# Editing an antibody against ribosomal protein uL29

The starting design is an antibody Fv that sits against helices and neighbouring loops of large ribosomal subunit protein uL29 from Archaeoglobus fulgidus. All structures and binding effects here come from computation, not measurement.

Target: MKAVKMKEIREMSREEKLRKLRELELELLKLRTLVRSGGAVENPGRINLIRKDIARLKMALCEEGYRV

Starting design: VH: QVQLVQSGAEVKKPGASVKVSCKASGYTFTEYAINWMRQAPGQGLEWMGWIIVPTNYPKYADKFQGRVTFTLDTSISTAYMELSRLRSDDTAVYYCARVDRESDALAYWGQGTLVTVSS VL: DVVMTQSPLSLPVTLGQPASISCRSSQSLLDVYGNSHLHWYLQKPGQSPQLLIYKGSNRASGVPDRFSGSGSGTDFTLKISRVEAEDVGVYYCMQSLKSPPTFGQGTKLEIK

Folding the sequences together gives this model.
Amino acid sequence: MKAVKMKEIREMSREEKLRKLRELELELLKLRTLVRSGGAVENPGRINLIRKDIARLKMALCEEGYRV
Amino acid sequence: QVQLVQSGAEVKKPGASVKVSCKASGYTFTEYAINWMRQAPGQGLEWMGWIIVPTNYPKYADKFQGRVTFTLDTSISTAYMELSRLRSDDTAVYYCARVDRESDALAYWGQGTLVTVSS
Amino acid sequence: DVVMTQSPLSLPVTLGQPASISCRSSQSLLDVYGNSHLHWYLQKPGQSPQLLIYKGSNRASGVPDRFSGSGSGTDFTLKISRVEAEDVGVYYCMQSLKSPPTFGQGTKLEIK
């Protein structure tokens, strides 16, 4: 999965940002649940990319004044 | 207390440009976007666009694309809206506004700037 | 663009009586977290708009509890339980979920 650029995020509507944020939050939860239940350790780089994209989306929403 | 103070009323001829200022106080100017709206006499409100202040990144409503420019002077906590090639139907009160983080809605509005375009 | 349709556009009301204003959006305003991004404003004569209700049903700070909002998705209602003289003005609904943000046409509330 390729990291989303800040410029592309800033062009998204509020709805698009929230939808993507929720999608990434659910993916991260799935990965963490798998690790907690004794599943295989997922690629740490993928988890880090997801975390970075979540942070970028929250930054963009915060710049608009939306509480995240 | 958050406050947005706009420049005074303007009278312009068709074909001219106008630049309205919006000076912010009571908060960290670089943390919030500034939105611009207008309201023609006896009409409703229309969103013109916004500017993301920390990155100086404007977004314009399609209707105004190519005629409006949003700029900033962060040293004096001021946003500007410039509308070019004015027409008589650009006569309106122009507002700047900021979102409130608790409500996620435009809660802080400037007092408005009447721009009259007449020959 | 999301079209916001208010009814009625003119609302004469007797002091002390209830008032109700409808706002319908051409698209759902419900986000993936369950919030409706619909807000209500009052513009009193000669003033800037002031926020009354945000996200469908939440009263903004300082707004009297005679104002209430309800609805979700596409159909929203603003109610005033007992209209007072200071409630005169134009009421707007506004959506902030979809780009561009859009306002309803306004409802002018007058005392008859």
């Amino acid at each position: 999965m390729k990291a989303v650029k800040m410029k592309e995020i800033r062009e998204m509507s509020r709805e698009e940002k929230l939808r993507k944020l929720r999608e990434l939050e659910l993916e991260l939860l799935k990965l963490r649940t798998l690790v907690r239940s004794g599943g295989a350790v997922e690629n740490p780089g993928r988890i880090n990319l997801i975390r970075k994209d979540i942070a970028r989306l929250k930054m963009a929403l915060c710049e608009e004044g939306y509480r995240v | 207390q958050v406050q947005l103070v706009q420049s005074g009323a303007e009278v312009k001829k068709p074909g001219a440009s106008v630049k309205v200022s919006c000076k912010a106080s009571g908060y960290t100017f670089t943390e919030y976007a500034i939105n611009w709206m207008r309201q023609a006499p006896g009409q409703g409100l229309e969103w013109m666009g916004w500017i993301i202040v920390p990155t100086n990144y404007p977004k314009y409503a399609d209707k105004f694309q190519g005629r409006v420019t949003f700029t900033l002077d962060t040293s004096i906590s001021t946003a500007y809206m410039e509308l070019s090639r004015l027409r008589s139907d650009d006569t309106a009160v122009y507002y700047c506004a900021r979102v409130d983080r608790e409500s996620d809605a435009l809660a802080y509005w400037g007092q408005g700037t009447l721009v009259t375009v007449s020959s | 663009d999301v079209v916001m349709t208010q009814s009625p556009l003119s609302l004469p009301v007797t002091l002390g009586q209830p008032a109700s204003i409808s706002c319908r959006s051409s698209q759902s305003l419900l986000d993936v977290y369950g919030n409706s991004h619909l807000h209500w404003y009052l513009q009193k004569p000669g003033q800037s708009p002031q926020l009354l209700i945000y996200k469908g049903s939440n009263r903004a700070s300082g707004v009297p509890d005679r104002f209430s909002g309800s609805g979700s998705g596409t159909d929203f209602t603003l109610k005033i339980s007992r209209v007072e003289a200071e409630d005169v003005g134009v009421y707007y609904c506004m959506q902030s979920l979809k780009s561009p943000p859009t306002f309803g046409q306004g409802t002018k509330l007058e005392i008859k």

Numbering runs sequentially along each chain, and antibody residues are marked heavy-chain or light-chain. The heavy-chain loops cover target Arg10, Glu11 and the stretch from Cys62 to Arg67. The first light-chain loop lies along the target helix carrying Leu18, Arg22 and Glu25, while the third meets target Ser13, Arg14 and Glu15.

## Round 1

What comes of changing heavy-chain aspartate 100 to leucine, heavy-chain glutamate 102 to tyrosine and light-chain tyrosine 33 to glutamate? The variant scores far below the start, with no reliable placement on the target.

The two heavy-chain residues only graze the target in the starting design, whereas light-chain Tyr33 rests against Leu18 and Arg22 and hydrogen-bonds to Glu25. Trading that ring for an acid near Glu25 is a plausible cause, though not an isolated one.

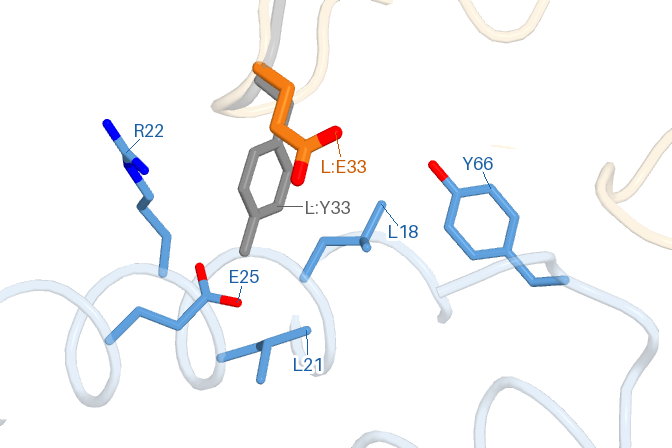
Light-chain tyrosine 33 to glutamate, laid onto the earlier pose, with the old side chain gray, the new one orange and target residues including Leu18, Arg22 and Glu25 blue. Here and below, any dashes link polar atoms that lie close in one sampled model; some don't hold up in repeat predictions, and the text doesn't count them.

## Round 2

How about heavy-chain aspartate 100 to glutamine and aspartate 104 to isoleucine? This pair is predicted to bind worse than the start, and its position is uncertain.

The original heavy-chain Asp104 lies against target Tyr66 and hydrogen-bonds to the Arg67 backbone. Isoleucine's side chain cannot form hydrogen bonds, which may contribute.

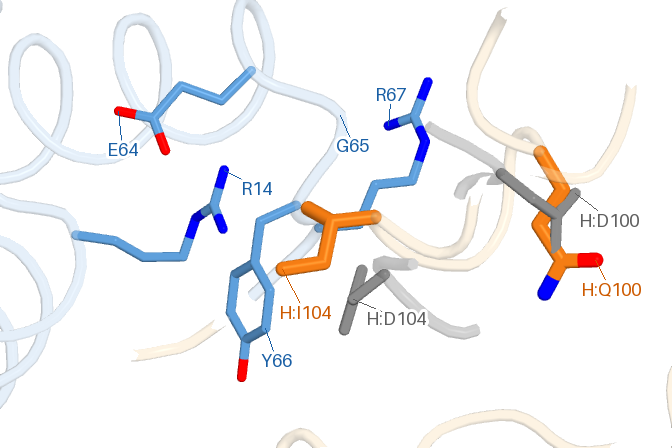
Heavy-chain aspartate 104 to isoleucine and aspartate 100 to glutamine, near target Arg14, Gly65, Tyr66 and Arg67.

## Round 3

What does light-chain serine 96 to aspartate do? The modelled interaction gets stronger, and this becomes the running best.

Serine hydrogen-bonds to target Arg14; aspartate packs against it and forms a salt bridge. Pairing the charges apparently outweighs losses elsewhere, including heavy-chain hydrogen bonds to the backbone of target Cys62 and Glu63.

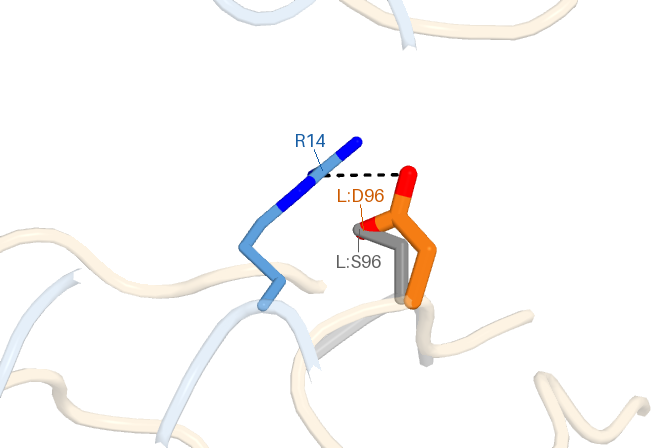
Light-chain serine 96 to aspartate, beside target Arg14.

## Round 4

Does heavy-chain aspartate 104 to asparagine matter? The edit is predicted to be tolerated, with no clear gain, so it is not kept.

Both residues touch target Tyr66 and hydrogen-bond to the Arg67 backbone, suggesting that this position does not need a negative charge.

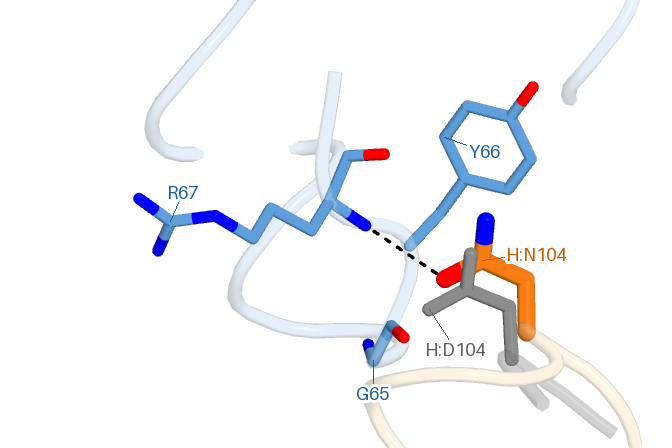
Heavy-chain aspartate 104 to asparagine, with target Gly65, Tyr66 and Arg67.

## Round 5

What follows from heavy-chain isoleucine 52 to asparagine, arginine 101 to glutamate and aspartate 104 to isoleucine? Together they are predicted to be severely damaging.

No dependable structure emerges. In the running best, heavy-chain Ile52 leans on target Arg10 and Glu63. Disturbing that packing, or the polar contact at heavy-chain 104, could hurt, but the edits cannot be separated.

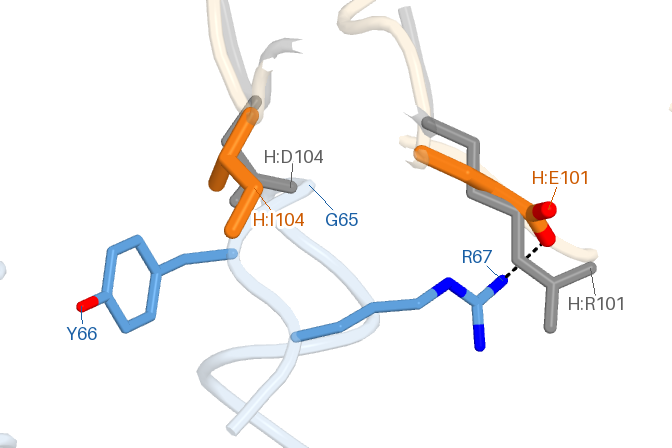
Heavy-chain aspartate 104 to isoleucine and arginine 101 to glutamate, near target Gly65, Tyr66 and Arg67.

## Round 6

And heavy-chain proline 54 to arginine, serine 103 to valine and aspartate 104 to asparagine? This combination scores above the running best, and all three edits carry forward.

Neither of the first two positions touches the target steadily, before or after. Heavy-chain Asn104 adds packing against Arg67, while heavy-chain Arg101 regains its bond to the Cys62 backbone and no longer holds its charge close to Arg67. Since asparagine alone makes little difference, the other edits may help indirectly, perhaps through loop shape.

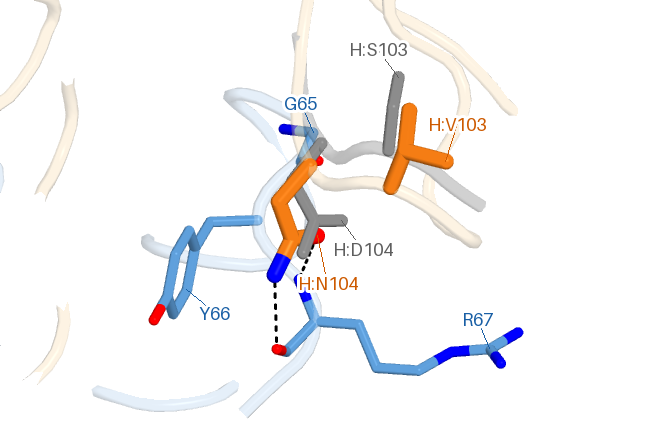
Heavy-chain aspartate 104 to asparagine and serine 103 to valine, beside target Gly65, Tyr66 and Arg67.

## Round 7

How do heavy-chain threonine 55 to alanine and light-chain lysine 98 to histidine fare? The variant is predicted to bind better and becomes the running best.

Alanine, like threonine, only brushes target Arg10. Histidine stays against Glu15 but gives up the lysine's salt bridge. These contacts do not explain the gain.

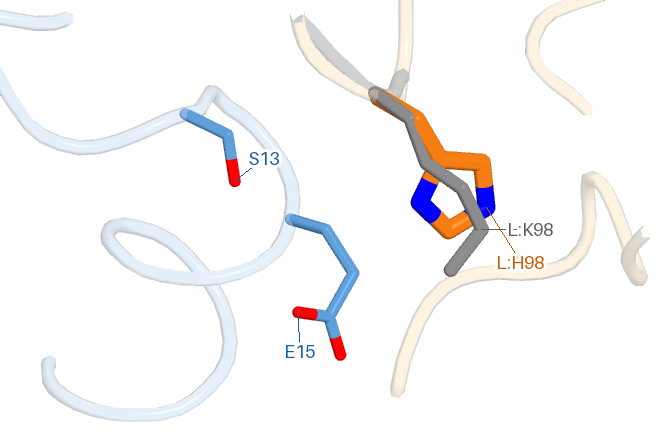
Light-chain lysine 98 to histidine, with target Ser13 and Glu15.

## Round 8

What is the effect of light-chain leucine 97 to arginine? The modelled interaction gets much weaker.

Leucine nestles against target Arg14 and Glu15, and its backbone hydrogen-bonds to theirs. Arginine gains a salt bridge to Glu15 but loses those bonds and the Arg14 packing, and heavy-chain hydrogen bonds to Glu11 also disappear. The close backbone fit seems worth more than the new charge pair.

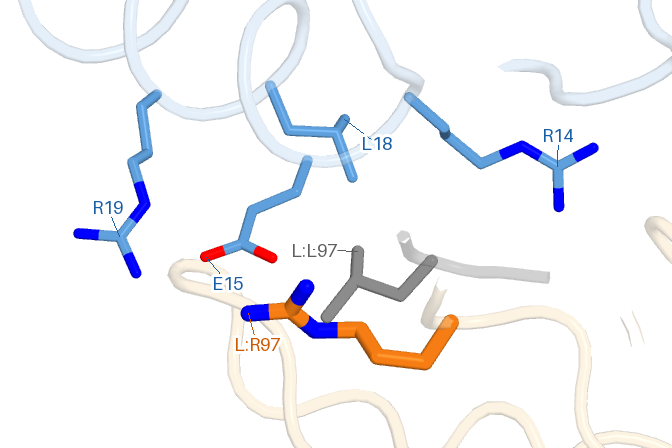
Light-chain leucine 97 to arginine, among target Arg14, Glu15, Leu18 and Arg19.

## Round 9

Where do heavy-chain asparagine 104 to leucine and light-chain aspartate 31 to phenylalanine lead? The design scores far below the running best and cannot be placed with confidence.

Leucine removes the polar side chain beside target Arg67, and phenylalanine puts a large ring where a small acid meets Leu18. Either could be responsible.

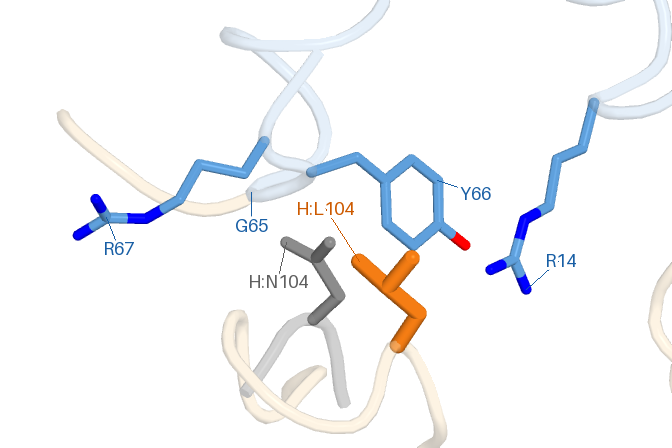
Heavy-chain asparagine 104 to leucine, near target Arg14, Tyr66 and Arg67.

## Round 10

What about heavy-chain arginine 101 to lysine with light-chain aspartate 31 to tyrosine? Predicted binding is far worse.

Lysine loses arginine's contact with target Arg67 and its bond to the Cys62 backbone. Tyrosine still touches Leu18, but light-chain Val32 lets go of Arg19, and light-chain Tyr33 loses Leu18 and its bond to the Arg22 backbone. The added bulk may displace this loop, although neither edit is tested alone.

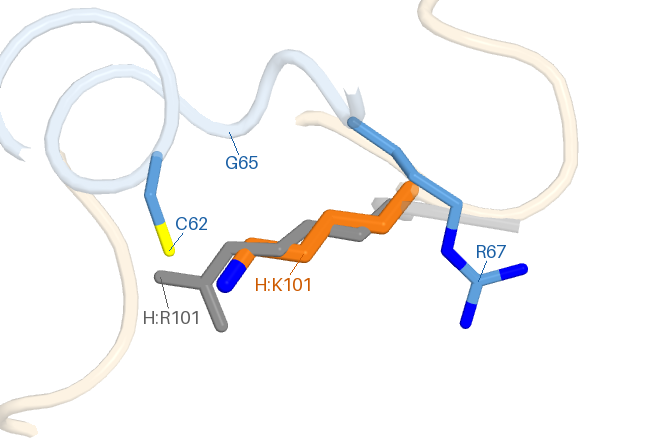
Heavy-chain arginine 101 to lysine, with target Cys62, Gly65 and Arg67.

## Round 11

How does the design respond to heavy-chain isoleucine 52 to leucine, tyrosine 57 to histidine and arginine 101 to valine? It scores about level with the running best, which stays.

Leucine additionally reaches target Glu64, and histidine preserves the hydrogen bond to Glu11. Valine loses Cys62 but still touches Gly65 and Arg67, so small gains and losses may cancel.

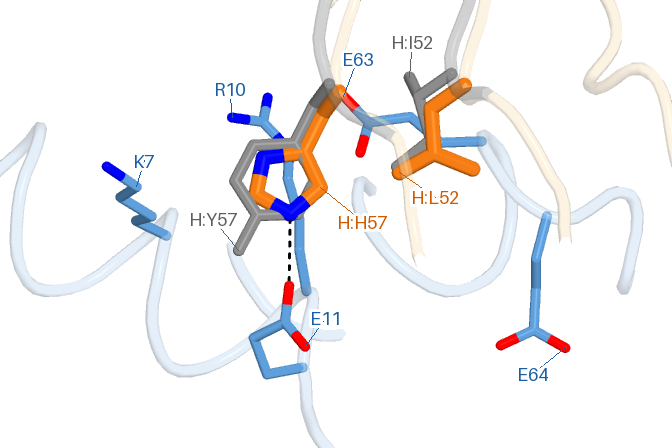
Heavy-chain tyrosine 57 to histidine and isoleucine 52 to leucine, near target Arg10, Glu11, Glu63 and Glu64.

## Round 12

What happens with heavy-chain valine 99 to leucine, heavy-chain arginine 101 to glutamine and light-chain aspartate 31 to isoleucine? The set is predicted to be highly damaging, leaving no trustworthy pose.

Both original heavy-chain residues sit against target Gly65, where leucine might be crowded. Light-chain Asp31, beside Leu18, is again replaced in a much poorer variant, which is suggestive but not proof.

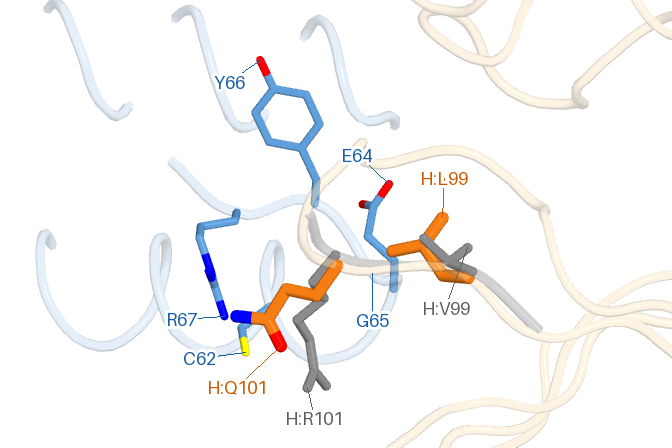
Heavy-chain arginine 101 to glutamine and valine 99 to leucine, laid onto the earlier pose near target Cys62, Gly65 and Arg67.

## Round 13

Does heavy-chain glutamate 102 to serine shift anything? Predicted binding is essentially unchanged, and glutamate stays.

A salt bridge to target Arg67 gives way to a glancing contact, so that charge pair appears to contribute little.

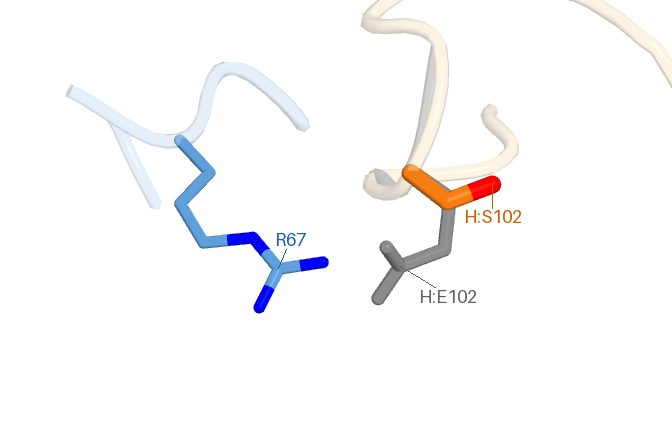
Heavy-chain glutamate 102 to serine, beside target Arg67.

## Round 14

How does light-chain aspartate 96 to glutamate compare? It scores about the same and is not adopted.

The longer acid keeps the packing and salt bridge with target Arg14. Neighbouring light-chain contacts to Arg14 slip while heavy-chain Ala33 gains contacts with Glu63 and Glu64. Charge seems to matter more here than length.

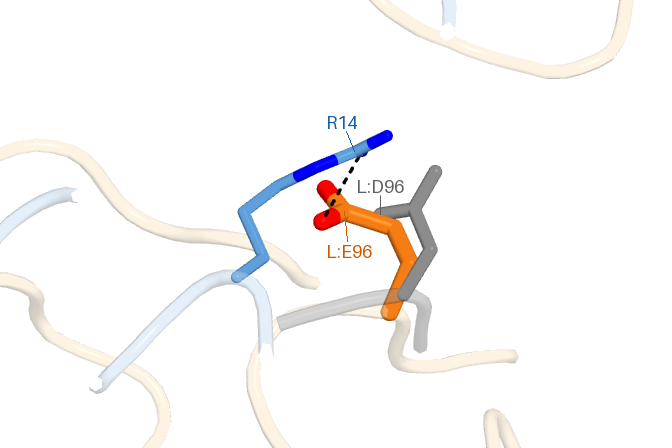
Light-chain aspartate 96 to glutamate, beside target Arg14.

## Round 15

What do heavy-chain alanine 55 to aspartate and tyrosine 57 to tryptophan bring? The modelled interaction holds roughly steady, and the running best stands.

Aspartate turns a faint contact with target Arg10 into a salt bridge, but sits near the like-charged Glu63. Tryptophan keeps Arg10 while losing Lys7 and Glu11, possibly offsetting any benefit.

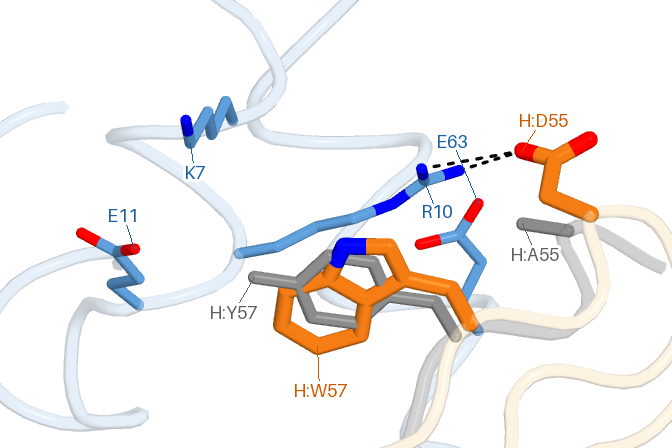
Heavy-chain tyrosine 57 to tryptophan and alanine 55 to aspartate, with target Lys7, Arg10, Glu11 and Glu63.

## Round 16

And heavy-chain alanine 55 to glutamine with light-chain asparagine 35 to leucine? The pair is predicted to be tolerated, without an advantage, and is not carried forward.

Glutamine rests more fully on target Arg10, while leucine, like asparagine, merely skims Tyr66. Both positions look peripheral.

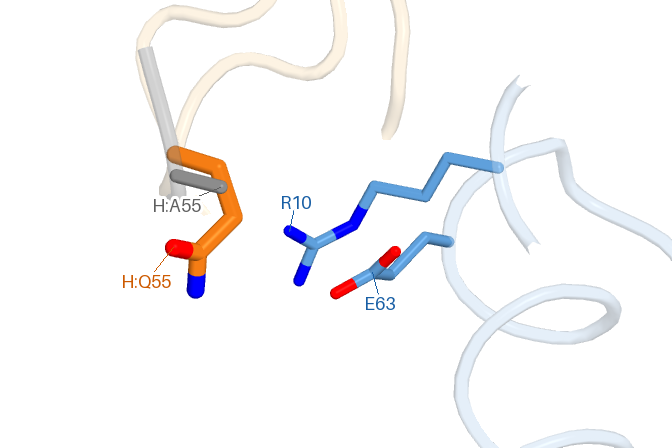
Heavy-chain alanine 55 to glutamine, near target Arg10 and Glu63.

## Round 17

What results from heavy-chain tyrosine 57 to histidine and arginine 101 to tyrosine? The variant scores on a par with the running best and does not replace it.

Tyrosine reproduces arginine's contacts with target Cys62, Gly65 and Arg67, suggesting that the positive charge is dispensable. Histidine keeps Arg10 but loses Lys7 and Glu11, at no evident net cost.

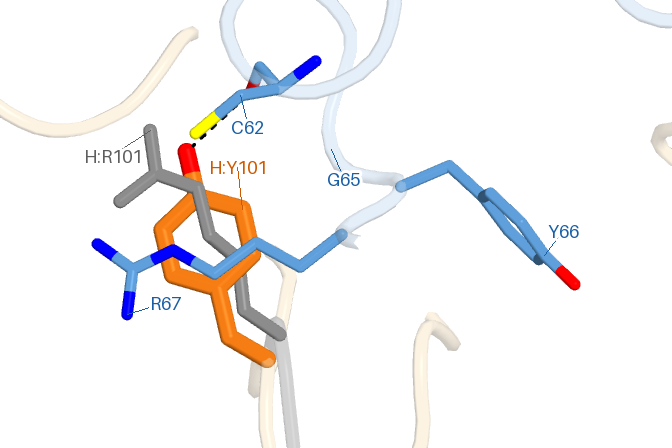
Heavy-chain arginine 101 to tyrosine, with target Cys62, Gly65, Tyr66 and Arg67.

## What this target wants

The overall best is the round 7 design, confidently modelled and predicted to bind far better than the start. Its edits leave heavy-chain Arg54, Ala55, Val103 and Asn104, and light-chain Asp96 and His98.

Final design: VH: QVQLVQSGAEVKKPGASVKVSCKASGYTFTEYAINWMRQAPGQGLEWMGWIIVRANYPKYADKFQGRVTFTLDTSISTAYMELSRLRSDDTAVYYCARVDREVNALAYWGQGTLVTVSS VL: DVVMTQSPLSLPVTLGQPASISCRSSQSLLDVYGNSHLHWYLQKPGQSPQLLIYKGSNRASGVPDRFSGSGSGTDFTLKISRVEAEDVGVYYCMQDLHSPPTFGQGTKLEIK

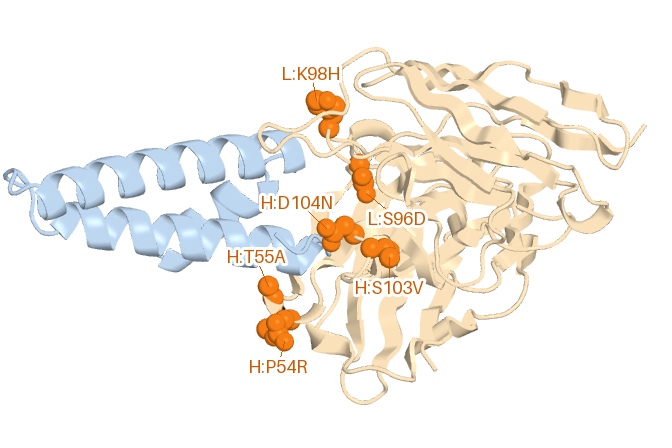
The whole final complex, with the target pale blue, the binder pale orange and side chains that differ from the start as orange spheres.

The predictions most clearly favor an acid at light-chain 96, paired with target Arg14, and leucine at light-chain 97, with its backbone bonded to Arg14 and Glu15. Arginine in place of that leucine is one to avoid.

On evidence from combined edits, they also favor keeping light-chain Asp31 and Tyr33 against the target's Leu18 helix, and a small polar residue, aspartate or asparagine, at heavy-chain 104 beside the Arg67 backbone. Every variant with a bulky hydrophobic or aromatic residue at light-chain 31 or heavy-chain 104 scores lower.

Heavy-chain Trp50, Ile52, Tyr57, Val99 and Arg101 supply packing around target Arg10 and Cys62 to Arg67. Here the predictions allow some variety, including other rings at heavy-chain 57 and valine or tyrosine at heavy-chain 101. Overall, they favor preserving backbone hydrogen bonds and close packing over adding salt bridges at the expense of fit.